The target is a HIT domain-containing protein, and the binder is a 76-residue minibinder.

Target sequence: MKDCVFCKIVTGKIPSYKVYEDNDFMGFLDIAPLNPGNVLLIPKTHYHWVYDAPNMGKYFEVARKIGIAAQKAVGAHSINFLTLGYEVPHAHIRIIPRFDNDGHTDGIRLSAVKKIAPDEMKKIAEHILKNIKSQMSKVKST
Starting binder, the first parent: GMRDGETLAEYLARQADRYPPRLRRAVRAYLANRTPESLERLRAAYEREGPFLDRVELYYVPYFLREAEEELERRR

This is the structural model for those sequences.
């Protein structure tokens, strides 16, 4: 916990482009994005692996919600979900929008980081937030 | 990464030799003369060299820059 970079993002000690927060989870843009709109979704409590986190159903439902919002925000043709966790030992789902010729081909290349200007990152985060709010409004109609 | 109780200046001093040359020079320039100008050059160096840092180090960069800004404000 003390030496965990993601724990410091949760507490606000490290600034981030936040796109989602509830009592259990926080979503923010990866500043080493593999494509535009790449979000990291993490539990706010420190768990080493994704499968250690409680409420796995809710975790992936939130990931789905964010993924759909990110796809719309950046115009991606699809999204991928990836959990590895060897670089930062704090559970995270990578939500990765996909585009033709994006350098990832049949798999995700973790070294294929894209340069995105800070003001574009801010705009993307604002779009994702807006799209998430729209989804949550529709769910209440049932 | 940066240790509990370690200042940013202490961390950067011991880390600089591991950084790419342009970032290393910007870190050392900032440590030698902490001004808004040297901080902006350090920020630009992190933006330029960020893809060459390991991922944990890169995630700390926003914290480093915020700490440096706050330190400059305290020196006023």
């Amino acid at each position: 916990m003390k030496d965990c970079v993601f724990c410091k993002i949760v507490t606000g000690k490290i600034p981030s482009y936040k796109v989602y927060e509830d009592n259990d989870f926080m979503g923010f843009l990866d500043i080493a994005p593999l494509n535009p709109g790449n979000v990291l979704l993490i539990p706010k409590t420190h768990y080493h692996w994704v499968y250690d986190a409680p409420n796995m159903g809710k975790y992936f439902e939130v990931a789905r919600k964010i993924g759909i919002a990110a796809q719309k925000a950046v115009g991606a043709h699809s999204i991928n979900f990836l959990t590895l966790g060897y670089e930062v030992p704090h559970a995270h789902i990578r939500i990765i929008p996909r585009f033709d010729n994006d350098g990832h081909t049949d798999g995700i290349r973790l070294s294929a980081v894209k340069k995105i200007a800070p003001d574009e990152m801010k705009k993307i985060a604002e779009h994702i937030l807006k799209n998430i709010k729209s989804q949550m409004s529709k769910v209440k109609s049932t | 990464g940066m240790r509990d109780g370690e200042t940013l200046a202490e961390y950067l001093a011991r880390q600089a030799d591991r950084y790419p040359p342009r970032l290393r020079r910007a870190v050392r320039a900032y440590l030698a003369n902490r001004t808004p100008e040297s901080l902006e050059r350090l920020r630009a160096a992190y933006e330029r060299e960020g893809p060459f840092l390991d991922r944990v180090e890169l995630y700390y960069v926003p914290y480093f820059l915020r700490e440096a800004e706050e330190e400059l404000e305290r020196r006023r």

Both the structures and the changes in binding described here are a computational model's predictions; none of them has been measured.

What happens to binding if Glu67, on the binder's fourth helix, gives up its negative charge and becomes glutamine, Glu67Gln?

Prediction: Glu67Gln is predicted to weaken binding, so the starting binder remains the parent. In the parent, Glu67 has no steady contact with the target. The model doesn't settle on a reliable placement for the variant, so there are no new contacts to compare. Glutamine is close to glutamate in size but neutral, yet with no contact at stake, the contacts leave this result unexplained.

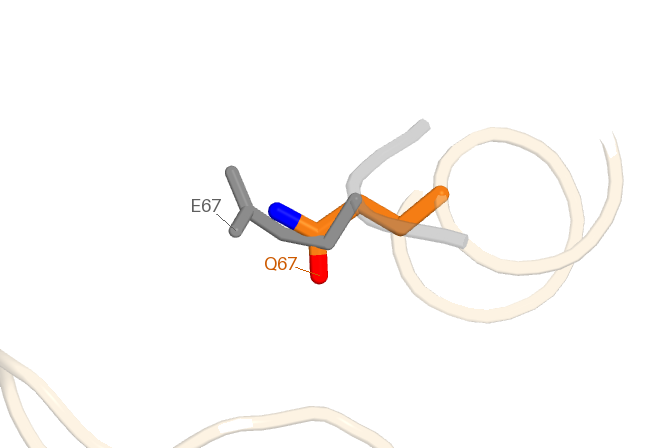
Close-up of the binder mutation Glu67Gln, old side chain gray and new one orange; target residues would be blue, but none is close enough to be drawn. The close-ups each come from a single predicted structure, whose polar contacts are dashed; only those that persist from model to model count as bonds in the text.

Suppose the binder's Gln15, on the first helix, becomes a positively charged arginine, Gln15Arg. Does the longer side chain help?

Prediction: binding is weaker with Gln15Arg, and the parent is kept. Gln15 makes no steady contact with the target, and the variant has no dependable modelled pose in which Arg15 could be seen finding one. Nothing in the contacts accounts for the drop. A mutation away from the interface can still matter in a prediction, even when the reason stays hidden.

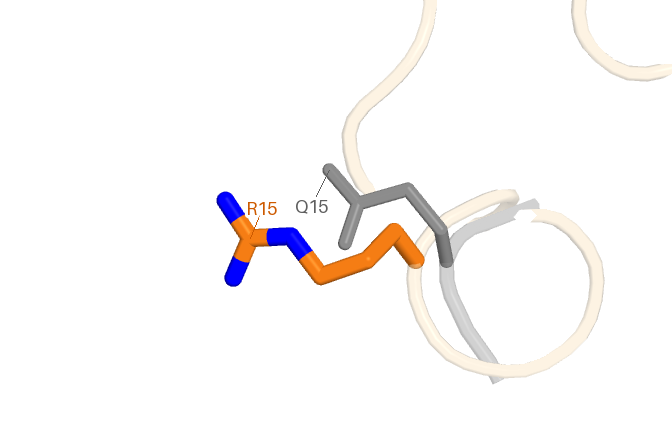
Close-up of the binder mutation Gln15Arg, with the variant laid onto the parent's pose; no target residue is close enough to be drawn.

The binder's Arg55 sits on the fourth helix. What if it is cut down to a small, uncharged threonine, Arg55Thr?

Prediction: predicted binding is far weaker, and Arg55 stays in the parent. This arginine packs against the target's Glu87 and forms a salt bridge with it, and its side chain also hydrogen-bonds to the backbone of the target's Leu110. It does this despite lying near the target's Arg94, which carries the same charge. The variant's pose is unreliable, so Thr55's own contacts can't be read. A likely reason for the loss is that threonine has no charge with which to pair with Glu87.

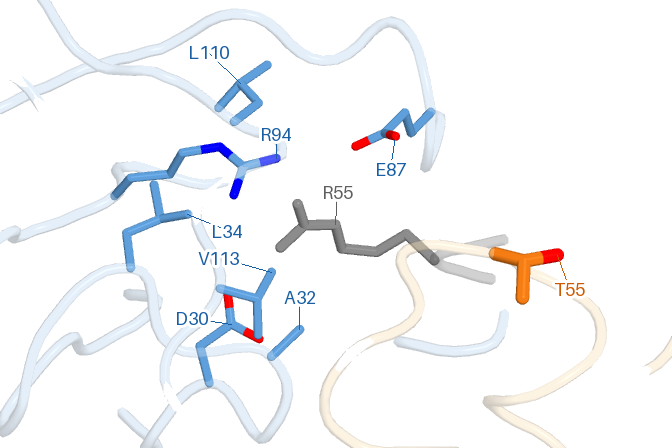
Close-up of the binder mutation Arg55Thr, with the variant laid onto the parent's pose, near target residues Glu87, Arg94 and Leu110.

Two mutations now arrive together: Asp4Glu in the binder's N-terminal loop, and Tyr60Asn on its fourth helix. How does the pair fare?

Prediction: Asp4Glu with Tyr60Asn is predicted to impair binding, and neither is carried forward. In the parent, Asp4 has no steady contact. Tyr60 packs on the target's Val5, Lys8 and Ile14 and hydrogen-bonds to Lys8. The variant isn't placed with confidence, so the fate of those contacts is unknown. Asparagine is smaller than tyrosine and lacks its aromatic ring, which may cost some packing, but this variant can't separate the two mutations.

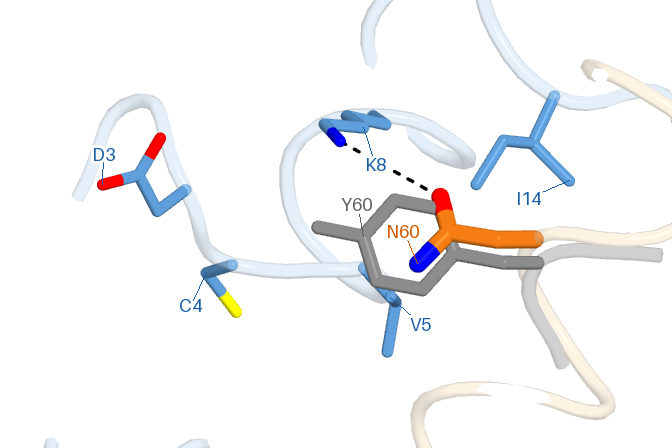
Close-up of the binder mutation Tyr60Asn near target residues Val5, Lys8 and Ile14.

What if Tyr60 of the binder becomes glutamine instead, with nothing else altered, Tyr60Gln?

Prediction: Tyr60Gln leaves predicted binding about unchanged, so the parent keeps its tyrosine. The contacts, however, are quite different. The whole binder takes up another pose, in which the Gln60 side chain hydrogen-bonds to the backbone of the target's Glu87 and packs on Val88, in place of tyrosine's contacts with Val5, Lys8 and Ile14. The new polar contact may make up for the lost aromatic packing, though a change of pose makes any residue-by-residue accounting uncertain.

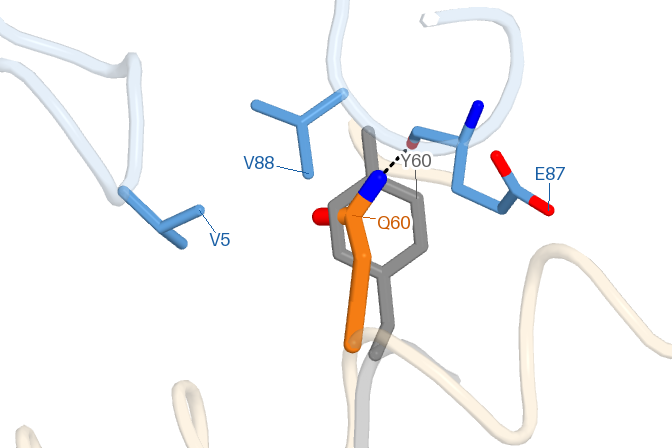
Close-up of the binder mutation Tyr60Gln, with the old binder laid onto the new pose, near target residues Val5, Glu87 and Val88.

Pro62 lies on the binder's fourth helix. What does replacing it with glycine, the smallest residue, do in Pro62Gly?

Prediction: predicted binding is far stronger, and the Pro62Gly variant becomes the new parent. Pro62 packs on the target's Pro15 and Ile31, while Gly62 only grazes Ile31, so the gain doesn't come from position 62 touching more. Instead the pose shifts. The binder's Met2 now hydrogen-bonds to the target's Lys8 through its backbone and packs on Lys8 and Lys13. In exchange, Tyr60 loses its contacts with Lys8, and Arg66 no longer packs on Pro15. One inference is that removing bulk here lets the binder settle differently.

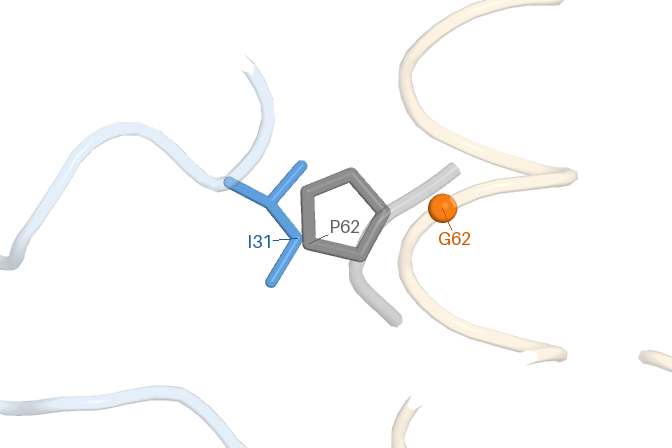
Close-up of the binder mutation Pro62Gly, with the old binder laid onto the new pose, near target residue Ile31.

Starting from the glycine-bearing parent, what if Tyr60 becomes arginine and Gly62 becomes leucine, Tyr60Arg with Gly62Leu?

Prediction: together, Tyr60Arg and Gly62Leu are predicted to weaken binding by a large margin, and the parent is unchanged. The new side chains do find partners: Arg60 forms a salt bridge with the target's Asp3, and Leu62 packs on Ile14 and Pro15. Elsewhere, Arg55 gains a salt bridge with the target's Asp30. But the pose shifts, and Met2 loses all its contacts with Lys8 and Lys13. Bulk at position 62 may disfavor the parent's pose; the loss of Tyr60 could contribute too, and the pair doesn't tell them apart.

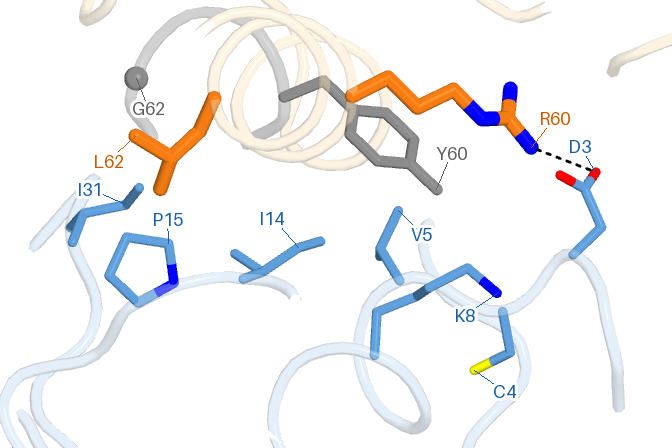
Close-up of the binder mutations Tyr60Arg and Gly62Leu near target residues Asp3, Val5, Ile14 and Pro15.

The next variant changes two residues by charge more than by size: Asn33Asp in a binder loop and Glu67Gln on the fourth helix. What is the effect?

Prediction: Asn33Asp with Glu67Gln makes little difference to predicted binding, and the parent stands. Neither position has a steady contact with the target before or after, which fits the flat result. Glu67Gln appeared earlier in the starting binder, where it was predicted to weaken binding. Here the background differs and a second mutation is present, so the two results needn't conflict.

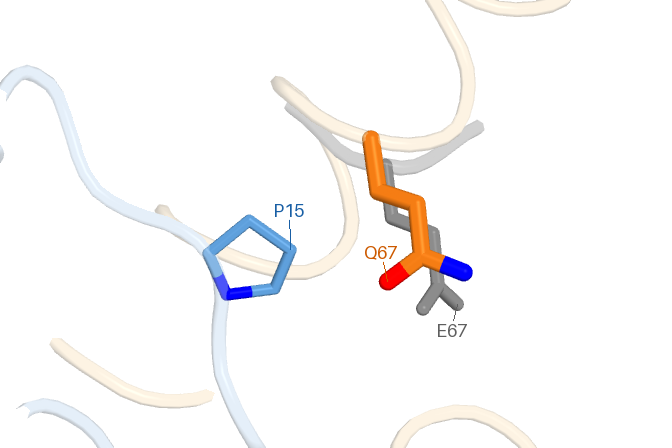
Close-up of the binder mutation Glu67Gln near target residue Pro15.

Now consider two mutations on the binder's fourth helix: Val56Ile, which adds a little bulk, and Arg66Leu, which trades a charge for a greasy side chain. Where does binding go?

Prediction: Val56Ile and Arg66Leu together are predicted to improve binding greatly, and both are carried into the new parent. At position 56, the slight contact with the target's Glu87 and Val88 is the same for either residue. At position 66, arginine packs only on Tyr17, whereas leucine packs on Pro15, Ser16, Tyr17 and Ile31. Nearby, the binder's Glu67 now packs on Pro15, and its Arg43 on Pro118. Leucine's nonpolar side chain plausibly suits this largely nonpolar patch, but the mutations weren't tested separately.

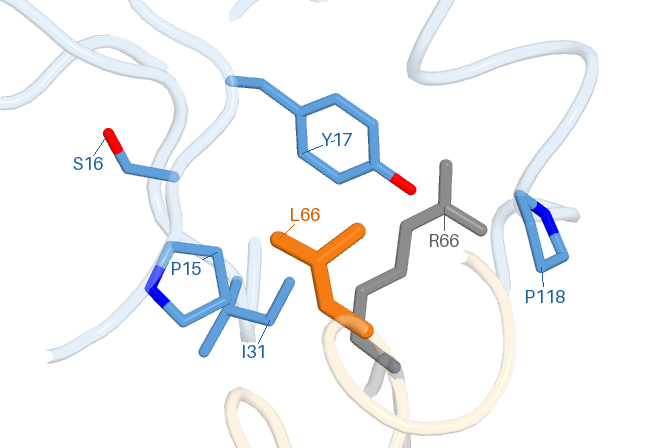
Close-up of the binder mutation Arg66Leu near target residues Pro15, Ser16, Tyr17 and Ile31.

Met2 is in the binder's N-terminal loop. What if this nonpolar residue becomes a negatively charged aspartate, Met2Asp?

Prediction: Met2Asp is predicted to weaken binding, and methionine stays in the parent. Met2 packs on the target's Lys8 and Ile14, and its backbone hydrogen-bonds to Lys8. Asp2 keeps no steady contact, even though its charge is opposite to that of Lys8. Tyr60 also loses its hydrogen bond to the backbone of the target's Asp3. It seems likely that the short, charged side chain can't replace methionine's nonpolar packing.

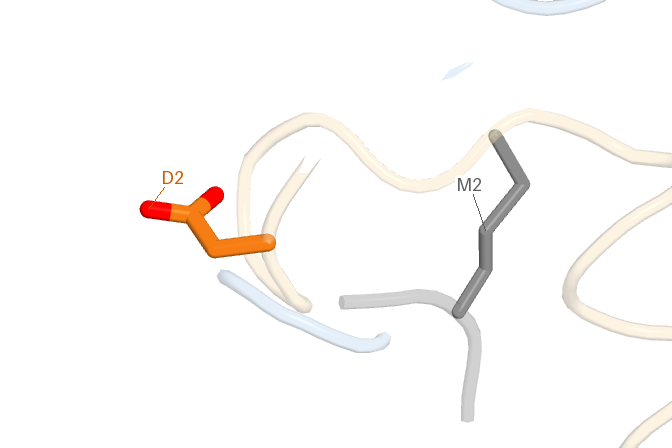
Close-up of the binder mutation Met2Asp, with the old binder laid onto the new pose; no target residue is close enough to be drawn.

What follows when two of the binder's acidic residues are replaced at once, Glu6Lys in the N-terminal loop and Glu67Ile on the fourth helix?

Prediction: with Glu6Lys and Glu67Ile, predicted binding is much weaker, and neither enters the parent. Position 6 has no steady contact in either form, and Ile67 packs on the target's Pro15 just as Glu67 does. The differences lie elsewhere. Met2 loses its backbone hydrogen bond to Lys8, Leu8 of the binder no longer packs on Ile14, and Arg43 leaves Pro118; Tyr60 gains a hydrogen bond to Lys8. Those losses fit the outcome, but which mutation causes them is unclear.

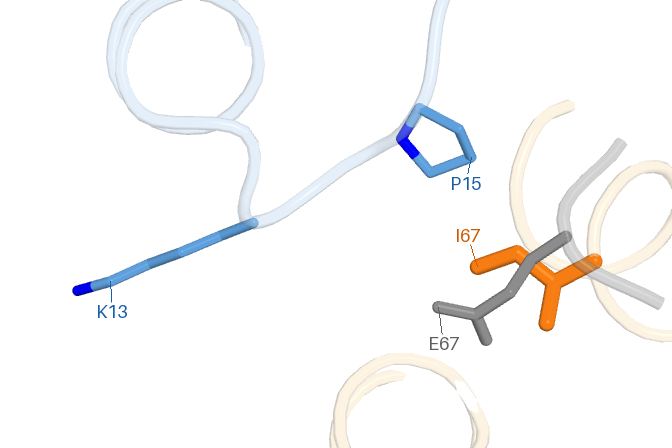
Close-up of the binder mutation Glu67Ile near target residues Lys13 and Pro15.

Could the end of the fourth helix take Glu67Ala together with Glu70Pro?

Prediction: Glu67Ala plus Glu70Pro is predicted to impair binding severely, leaving the parent as it was. Ala67 still packs on the target's Pro15. Glu70 only brushes Pro15 to begin with, and Pro70 loses even that, while Tyr63 gains a hydrogen bond to the backbone of the target's Leu29. So small a change in contacts doesn't explain so large a drop. Proline often disturbs helices, which is one possible cause, but the pair leaves it unproven.

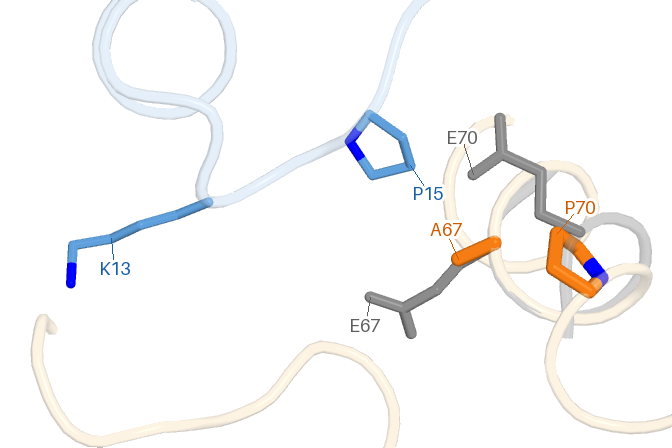
Close-up of the binder mutations Glu67Ala and Glu70Pro near target residues Lys13 and Pro15.

At the very start of the binder, what does a small polar side chain do in place of none, Gly1Ser?

Prediction: predicted binding hardly moves with Gly1Ser, and the parent keeps glycine. Gly1 just meets the target's Asp3, while Ser1 packs against it more firmly. At the same time, Tyr60 loses its hydrogen bond to the backbone of that same Asp3. One contact gained and one lost may roughly cancel out.

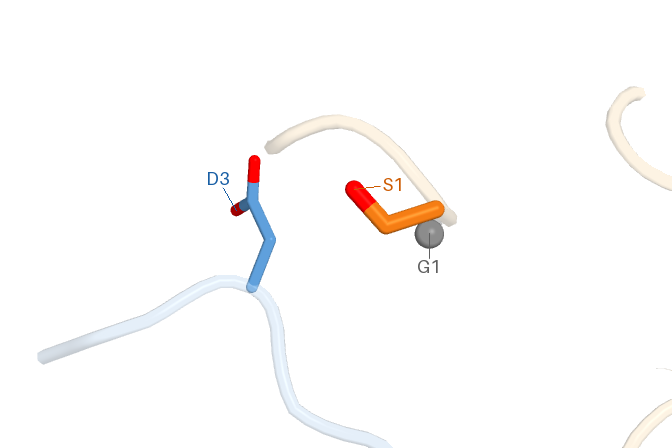
Close-up of the binder mutation Gly1Ser near target residue Asp3.

Arg3Asp reverses a charge in the binder's N-terminal loop, and Tyr59Phe removes a single hydroxyl group from the fourth helix. What do they do together?

Prediction: predicted binding is weaker with Arg3Asp and Tyr59Phe, so both are left out of the parent. Position 3 of the binder touches the target's Lys8 only lightly in either form. Phe59 keeps all of tyrosine's packing, on Val5, Phe6, Asp30, Ile31, Ala32 and Val88, but loses the hydrogen bond to Asp30, since phenylalanine has no hydroxyl. That loss may contribute, though Arg3Asp can't be ruled out. Tyr60 also loses its bond to the target's Asp3 backbone, but the same loss accompanied Gly1Ser with little effect.

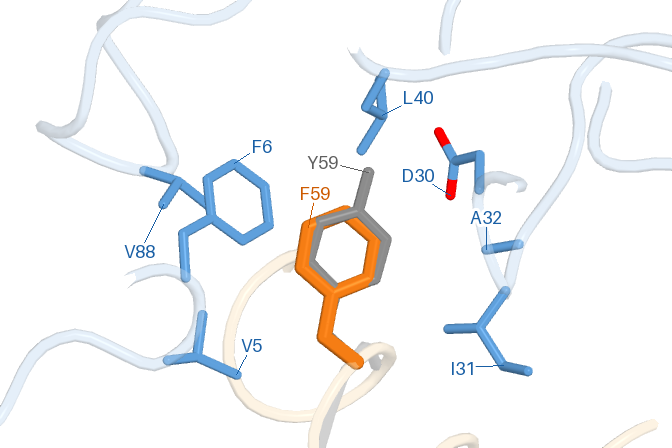
Close-up of the binder mutation Tyr59Phe near target residues Val5, Phe6, Asp30, Ile31 and Val88.

What if position 62 of the binder takes a large aromatic ring while position 67 turns nonpolar, Gly62Phe with Glu67Ile?

Prediction: Gly62Phe and Glu67Ile together are predicted to weaken binding strongly, and the parent holds. Gly62 lightly touches the target's Ile31, and Glu67 packs on Pro15. The model offers no trustworthy pose for the variant, so the new contacts are unknown. Phenylalanine is far bulkier than glycine, and crowding at position 62 is a reasonable suspicion, but Glu67Ile may share the blame.

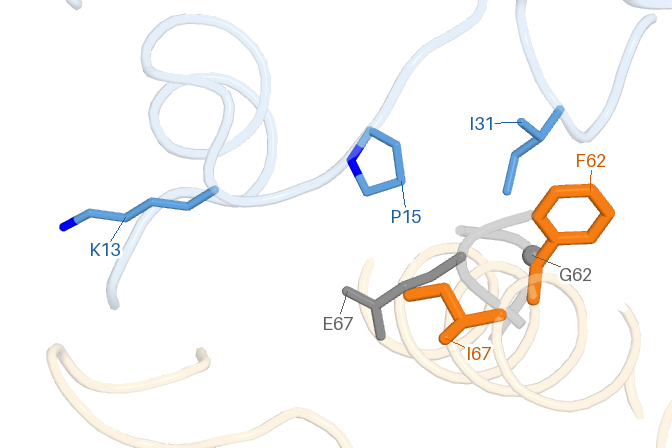
Close-up of the binder mutations Gly62Phe and Glu67Ile near target residues Lys13, Pro15 and Ile31.

Asp4Glu now comes alone, lengthening an acidic side chain in the binder's N-terminal loop. Does the extra length matter?

Prediction: Asp4Glu leaves predicted binding essentially level, and aspartate remains in the parent. Asp4 packs on the target's Lys2 and forms a salt bridge with Lys8; Glu4 makes only light contact with both. Meanwhile, Glu73 of the binder gains a salt bridge with the target's Lys122. That new charge pair may offset the weakened one.

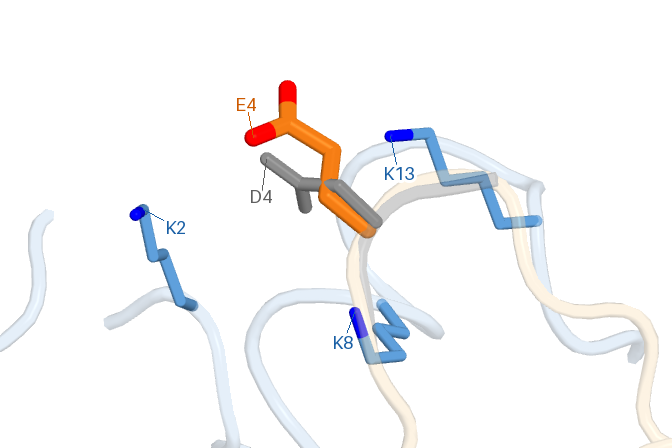
Close-up of the binder mutation Asp4Glu near target residues Lys2, Lys8 and Lys13.

The best design is therefore the last parent, which carries Pro62Gly, Val56Ile and Arg66Leu. Its predicted binding is far stronger than the starting binder's.

Final binder: GMRDGETLAEYLARQADRYPPRLRRAVRAYLANRTPESLERLRAAYEREGPFLDRIELYYVGYFLLEAEEELERRR

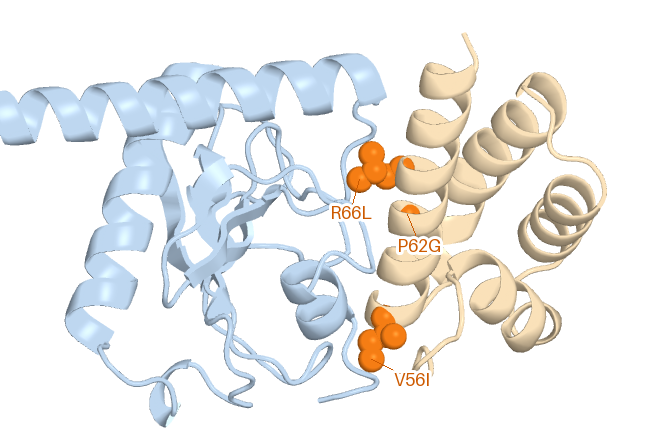
The whole final complex, target pale blue and binder pale orange, with the side chains that differ from the starting binder shown as orange spheres.

What does this target want from a binder? The predictions favor a fourth helix that carries most of the interface, helped by the N-terminal loop. At position 55 they favor arginine, whose charge pairs with the target's Glu87; losing it alone is very costly. At position 59, tyrosine combines broad packing with a hydrogen bond to Asp30, though its hydroxyl was only tested alongside another mutation. Tyrosine at 60 packs on Val5 and Ile14, but glutamine alone did about as well in the starting binder, so this position isn't strict.

Position 62 favors glycine. It beats proline outright, and both variants with a bulky residue there did much worse, each with a second mutation present. Position 66 appears to favor a nonpolar leucine against Pro15, Tyr17 and Ile31, though Val56Ile came with it. In the loop, position 2 favors methionine over aspartate, and position 4 accepts either acidic residue near Lys2 and Lys8.

What should be avoided? Above all, removing the charge at 55, adding bulk at 62, or placing a negative charge at position 2. It also looks prudent to keep Glu67 and Glu70: replacing Glu67 with isoleucine or alanine went with large predicted losses, always in company, and proline at 70 was part of one of them. Finally, Gln15Arg is a reminder that a position without visible contacts isn't automatically free to change.